The target was large ribosomal subunit protein uL23 from a Candidatus Saccharibacteria bacterium.

Target sequence: MTPITLKPVITEKSMTMAAKGVYMFDVNPRANKPLIATAVKDQFKVDATQVRILIIKGKVKKFKGVEGQRKDKKRAYVTVKKGQKIAVFEINEEAK

Starting nanobody, numbered sequentially along the chain: EVQLVESGGGLVQAGGSLRLSCVASGIDISKYAIAWYRQPPGNERDWVATILKRRVGYADSVKGRFTVSRDNAKNTLYLQMNSLEPEDTATYYCWDMDRDIWGQGTLVTVSS

Predicted starting complex, target first:
Amino acid sequence: MTPITLKPVITEKSMTMAAKGVYMFDVNPRANKPLIATAVKDQFKVDATQVRILIIKGKVKKFKGVEGQRKDKKRAYVTVKKGQKIAVFEINEEAK
Amino acid sequence: EVQLVESGGGLVQAGGSLRLSCVASGIDISKYAIAWYRQPPGNERDWVATILKRRVGYADSVKGRFTVSRDNAKNTLYLQMNSLEPEDTATYYCWDMDRDIWGQGTLVTVSS
Repeated sequence: MTPITLKPVITEKSMTMAAKGVYMFDVNPRANKPLIATAVKDQFKVDATQVRILIIKGKVKKFKGVEGQRKDKKRAYVTVKKGQKIAVFEINEEAK
Repeated sequence: EVQLVESGGGLVQAGGSLRLSCVASGIDISKYAIAWYRQPPGNERDWVATILKRRVGYADSVKGRFTVSRDNAKNTLYLQMNSLEPEDTATYYCWDMDRDIWGQGTLVTVSS
């Protein structure tokens, strides 16, 4: 079984969504909804009730007059079963 | 150019303490999510802790024993590890989550 990369996206926006049970990940390009649901179950021991996928187009940037394009990102929004949480998104303590 | 350099690893007896450092350059660590991960020998990398601005979170296995702190003047993230156990043995990495940049790692070995 080919492993599916689930890279947590940790931002103020993603934390707001996590509070509503929706978890944001960047995933490898070959990931699809069923594979993501399985990977979330395997890696985080939660049950996905909905998976939505969005392609984030890479931004074009210039460096010393040379254009470069960043790679596209495949982003998944995973809704989990009520009452379940993904620990890596539980960043609720105050930093010192 | 973003660089992360971990240090502070070593050999310590069970029950002991270590403090790891992650010195960043090319990024203001006070503005972005930076994580500590660890890779035990022969295993995959496991999440340890994440800091984003004024928020911090810990894996259940390290809660109460590990503390993340930040020195903005030195652009340095710290991981204070107390009550160390042999299962804490791993190479510890800091990770710029947004830019997907890892440090080289620092080895921590906890003997019984």

Every structure and every change in binding described here was computed, and none was measured.

## Variant 1

We began with A33E/Y58N. The nanobody's A33, in CDR1, rested against target I10, and its Y58, in CDR2, against target E93. The variant came out far behind in the prediction, with no reliable binding pose. A charge beside the hydrophobic I10 may have been costly, although either mutation could have contributed.

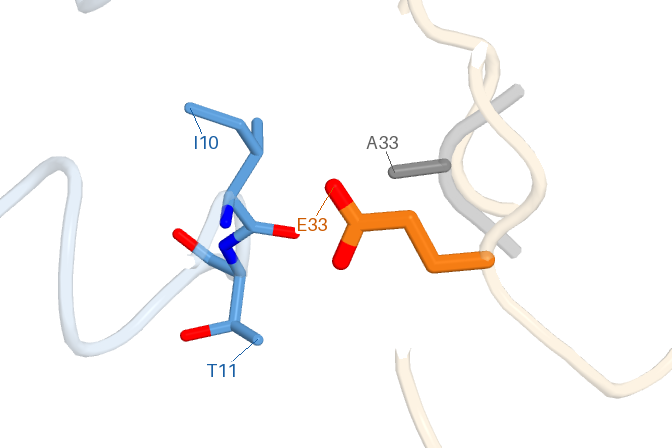
A33E near target I10 and T11, with the old side chain gray, the new one orange and the target's residues blue. The close-ups each come from a single predicted structure, whose polar contacts are dashed; the text follows the consensus of the predictions, so the two can differ.

## Variant 2

Next came V56K/D100E. In CDR2, V56 made backbone hydrogen bonds with target N92 and E93 and packed against E93 and A95. In CDR3, D100 only grazed target K7. Predicted binding was weaker, and the pose was uncertain. Valine favors an extended backbone, so replacing it may have loosened that pairing.

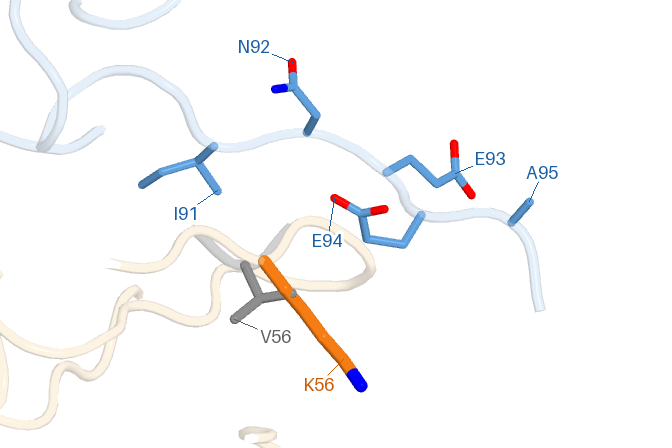
V56K beside target residues I91 to A95.

## Variant 3

R54Y replaced a CDR2 arginine that formed a salt bridge with target E94 and a backbone hydrogen bond with target A95. The ranking was essentially unchanged. Tyrosine kept the backbone bond without the salt bridge, suggesting that the charge was dispensable. The starting design remained the baseline.

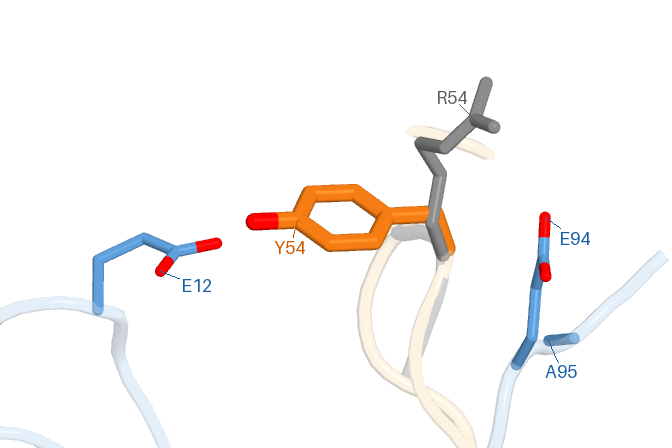
R54Y with target E12, E94 and A95.

## Variant 4

In K53H/D100E, both original residues sat at the fringe of the interface: K53, in CDR2, brushed target E12 and A95, and D100 brushed target K7. This variant ranked far worse and yielded no dependable pose. Such faint contacts did not explain so large a drop, and D100E was never tested alone.

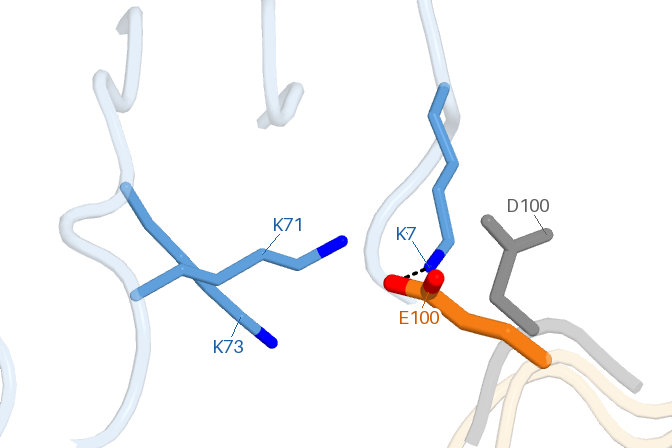
D100E with target K7, K71 and K73.

## Variant 5

R55F changed a CDR2 arginine that lay against target I91 and formed a salt bridge with target E12. It was expected to reduce affinity. Phenylalanine touched target E12, M15, I91, N92 and E93, but its own salt bridge was gone, as was that between nanobody R54 and target E94. Nanobody V56 also lost its backbone bond and packing with target E93. The ring probably gained its contacts by disturbing its neighbors.

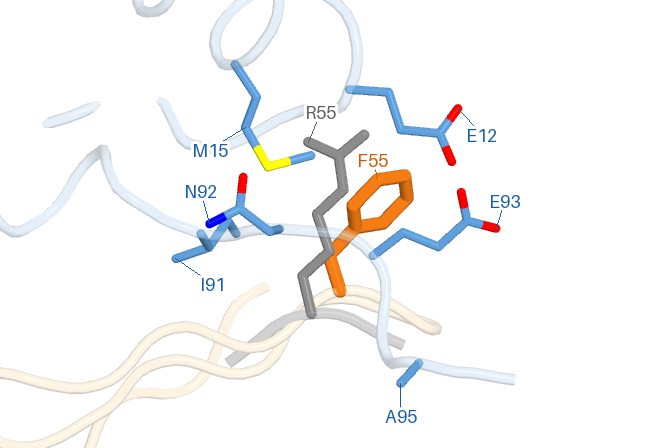
R55F among target E12, M15, I91, N92, E93 and A95.

## Variant 6

L52S/K53G altered adjacent CDR2 residues. L52 packed against target I10 and T11, while K53 lightly touched target E12 and A95. The pair fell far behind in the prediction, and no convincing pose emerged. Serine presumably left the hydrophobic I10 less well covered, and glycine may have made the loop floppier.

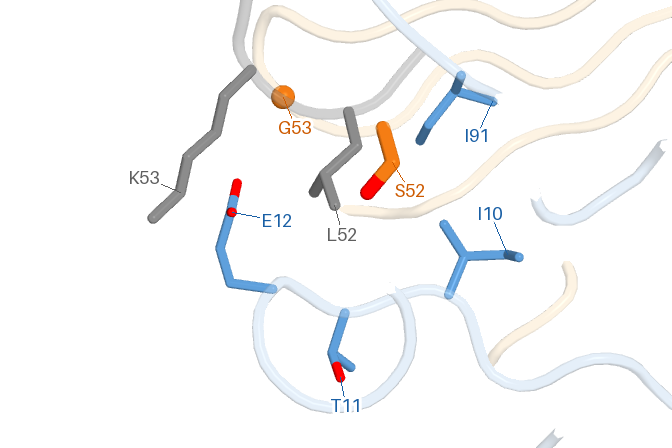
L52S/K53G near target I10, T11, E12 and I91.

## Variant 7

L52W/R99N changed the same leucine, on target I10 and T11, together with a CDR3 arginine that had no lasting target contact. The variant was predicted to bind more tightly and became the baseline. Tryptophan kept the leucine's partners and extended to target E12 and M15, while nanobody K53 gained a salt bridge with E12. N99 stayed clear of the target. Broader coverage by the indole ring was a plausible reason, although neither mutation was tested separately.

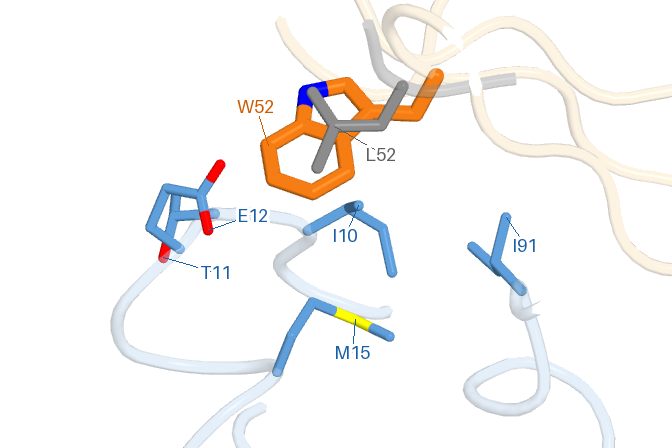
L52W against target I10, T11, E12, M15 and I91.

## Variant 8

We then had R55F/V56I. In the new baseline, R55 packed only on target I91, while V56 still paired with the backbone of target N92 and E93. This combination ranked worse. F55 spread over target M15, I91, N92 and E93, and I56 kept the N92 bond but lost the one to E93. Nanobody R54 traded its backbone bond to target A95 for one to E94 and gained a salt bridge with E93. The pairing appeared to have slipped into a less favorable alignment.

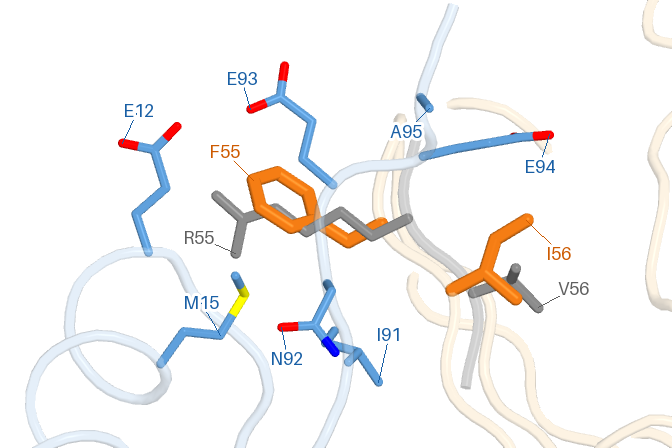
R55F/V56I with target E12, M15 and I91 to A95.

## Variant 9

D100Q removed the charge from the CDR3 aspartate that skimmed target K7. The prediction put it behind the baseline. Glutamine packed against K7, but nanobody M97 lost contact with target P8. An acid may suit the nearby lysine better, though the glutamate variants had fared poorly too, so length might also matter.

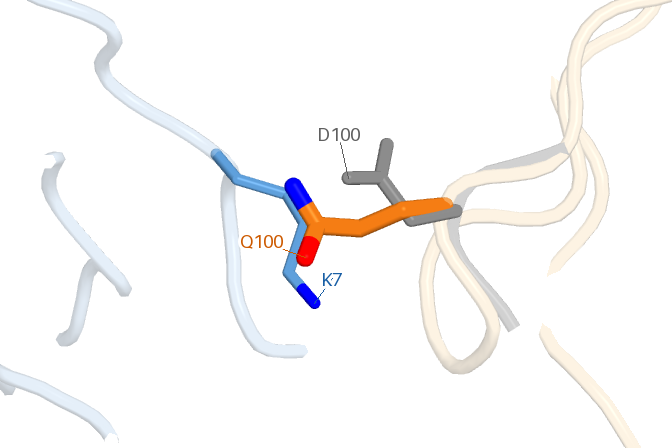
D100Q beside target K7.

## Variant 10

I51Y/V56K changed two CDR2 residues that packed against target A95, with V56 also bonding to the backbone of target N92 and E93. Affinity was expected to fall. Y51 made no stable target contact, and K56 lost the E93 bond and packed on E94. Nanobody R54 gained a salt bridge with target E93 but lost its backbone bond to A95. As in variant 8, new side-chain contacts apparently could not offset disturbed backbone pairing.

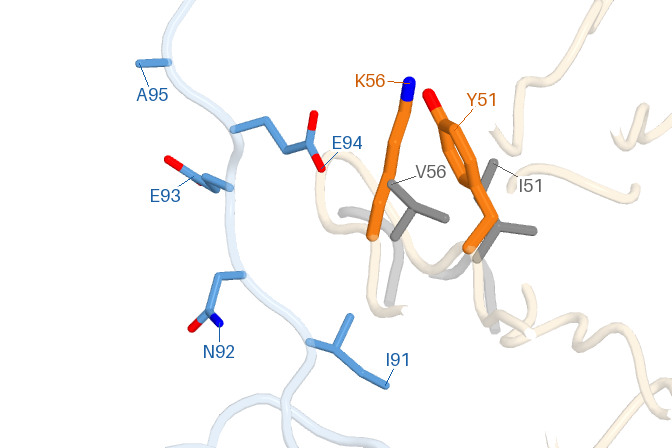
I51Y/V56K along target I91 to A95.

## Variant 11

R54S/R55L replaced both CDR2 arginines. R54 bonded to the backbone of target A95, and R55 lay on target I91. The variant came out ahead in the prediction, and both mutations were carried forward. Serine preserved the backbone bond, and leucine packed against target I91 and E94. Nanobody K53 gained packing on target E12, while V56 lost its packing on target E93. Leucine may have suited the nonpolar I91 without phenylalanine's bulk, but serine could also have helped.

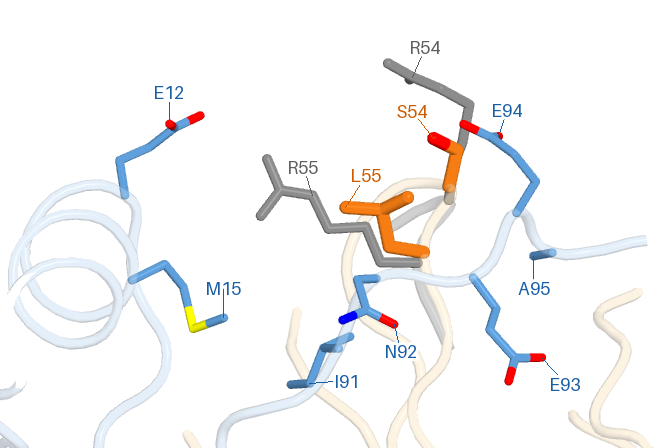
R54S/R55L with target E12, M15 and I91 to A95.

## Variant 12

T50D placed an aspartate in CDR2 where threonine had packed against target I91. Predicted binding was much weaker, and the complex could not be modelled with confidence. Burying a carboxylate against a hydrophobic side chain would strip away its water with little compensation, which likely explained the loss.

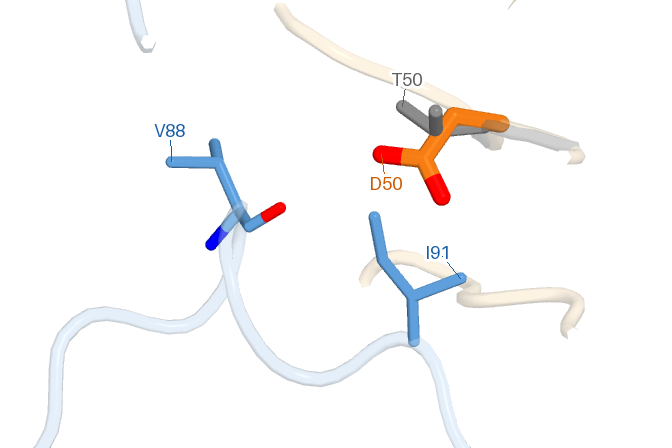
T50D near target V88 and I91, with the variant laid onto the baseline's pose.

## Variant 13

D98N swapped an acid for an amide at a CDR3 position that just reached target I10. It was expected to enhance affinity and became the new baseline. Asparagine formed a hydrogen bond to the backbone of I10, and framework residue T67 gained contact with target K96. Unlike a charged aspartate, an amide can donate a hydrogen bond, which probably suited this exposed backbone.

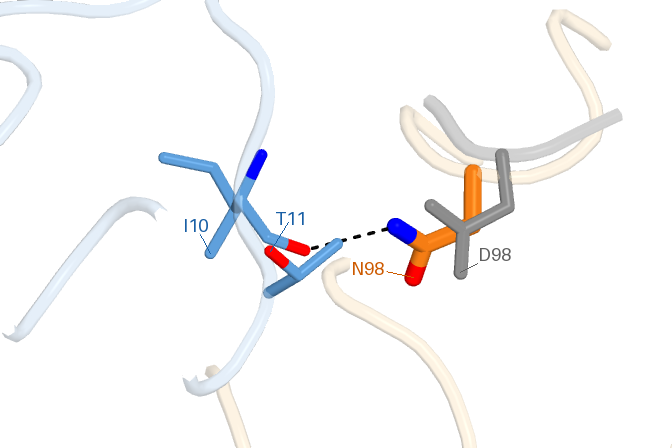
D98N beside target I10 and T11.

## Variant 14

V56K/G57Y changed the valine paired with target N92 and E93, along with a CDR2 glycine that grazed target E90 and I91. It ranked far worse, with no trustworthy pose. Tyrosine may not have fitted in glycine's place, although every variant carrying V56K had ranked worse.

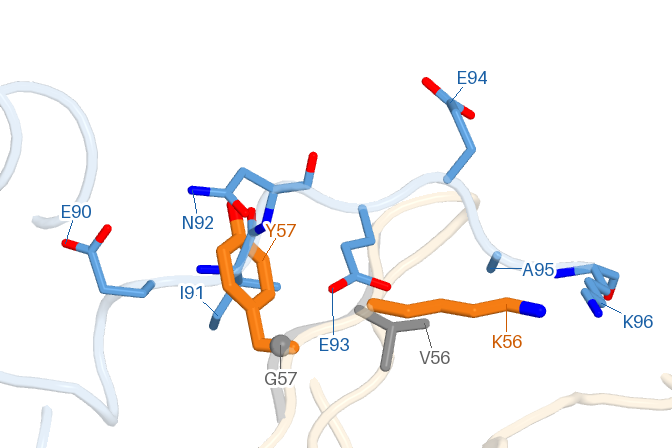
V56K/G57Y along target E90 to K96, with the variant laid onto the baseline's pose.

## Variant 15

S54R/Y58G restored arginine at the position bonded to the backbone of target A95 and removed the tyrosine ring resting on target E93. The prediction placed it about level with the baseline, which was retained. R54 kept the backbone bond, while G58 made no persistent contact. Nanobody V56 regained packing on target E93, and T67 left target K96. Neither side chain seemed essential.

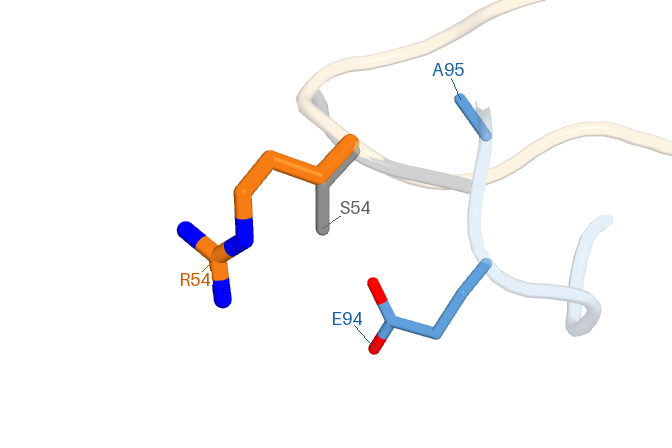
S54R with target E94 and A95.

## Variant 16

W52N replaced the tryptophan covering target I10, T11, E12 and M15. The mutation was expected to reduce affinity sharply, and it left no credible pose. A small polar residue presumably could not cover this partly hydrophobic patch, consistent with the serine in variant 6.

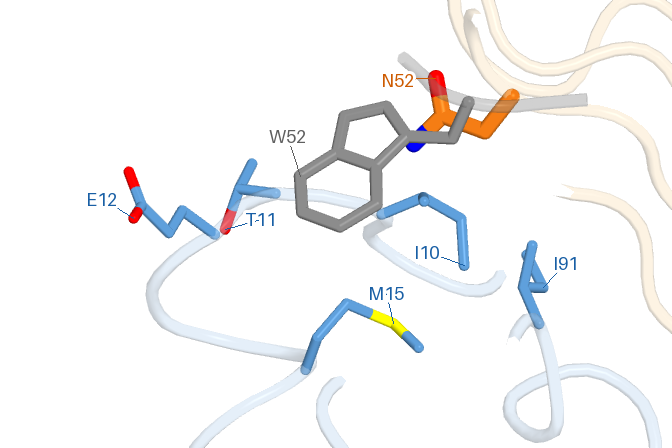
W52N near target I10, T11, E12, M15 and I91.

## Variant 17

Y58G, on its own, removed the ring that lay against target E93. Predicted binding hardly changed, and the baseline stayed. Glycine lost the contact, nanobody V56 again packed on target E93, and T67 again left target K96. The tyrosine's contribution was apparently small or easily replaced.

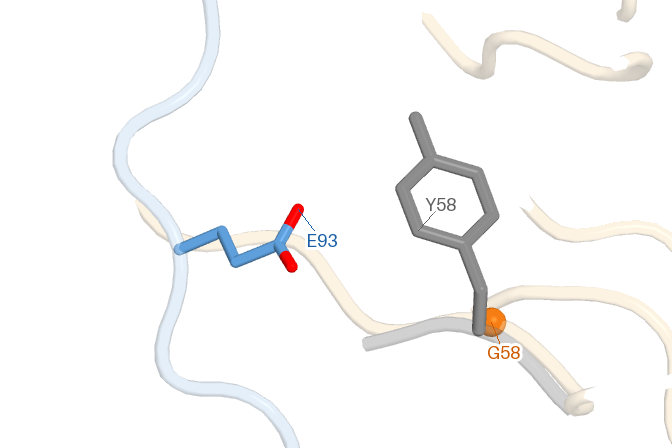
Y58G beside target E93.

## Variant 18

G57E/Y58H changed the glycine close to target E90 and I91 and the tyrosine on target E93. It came out far behind in the prediction, without a reliable pose. Since Y58 had seemed dispensable, suspicion fell on E57, which could have crowded the interface or repelled target E90, though histidine was not ruled out.

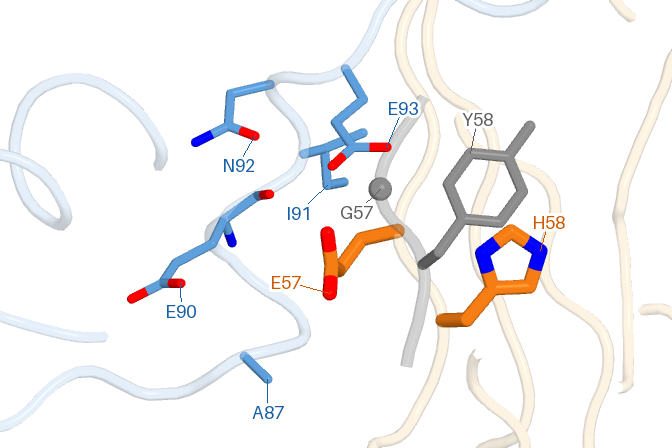
G57E/Y58H near target A87 and E90 to E93.

## What the predictions favored

The best design was variant 13, carrying L52W/R54S/R55L/D98N/R99N. It ranked far better than the start, and its interface was predicted with confidence.

Final sequence: EVQLVESGGGLVQAGGSLRLSCVASGIDISKYAIAWYRQPPGNERDWVATIWKSLVGYADSVKGRFTVSRDNAKNTLYLQMNSLEPEDTATYYCWDMNNDIWGQGTLVTVSS

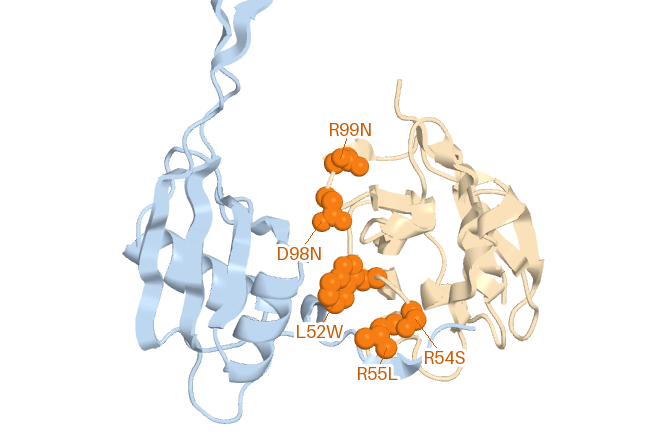
The final complex, with the target pale blue, the nanobody pale orange and side chains that differ from the start shown as orange spheres.

Around target K7 to M15, the predictions favored a large aromatic at nanobody position 52, with K53 beside target E12. A33, W95 and M97 supplied nonpolar packing across target K7, P8 and I10. An amide at 98 suited the backbone of target I10, and D100 formed a salt bridge with target K7.

Along target A87 to A95, they favored intact backbone pairing through nanobody positions 54 and 56, with valine at 56. Framework W47 covered target A87 and V88, while uncharged T50 and L55 lay on target I91. The side chains at 54 and 58 were more forgiving.

The predictions argued against an acid at 50, a small polar residue at 52, phenylalanine at 55 and glutamine at 100. Paired mutations also cautioned, less conclusively, against a charge at 33 and against replacing V56 or G57.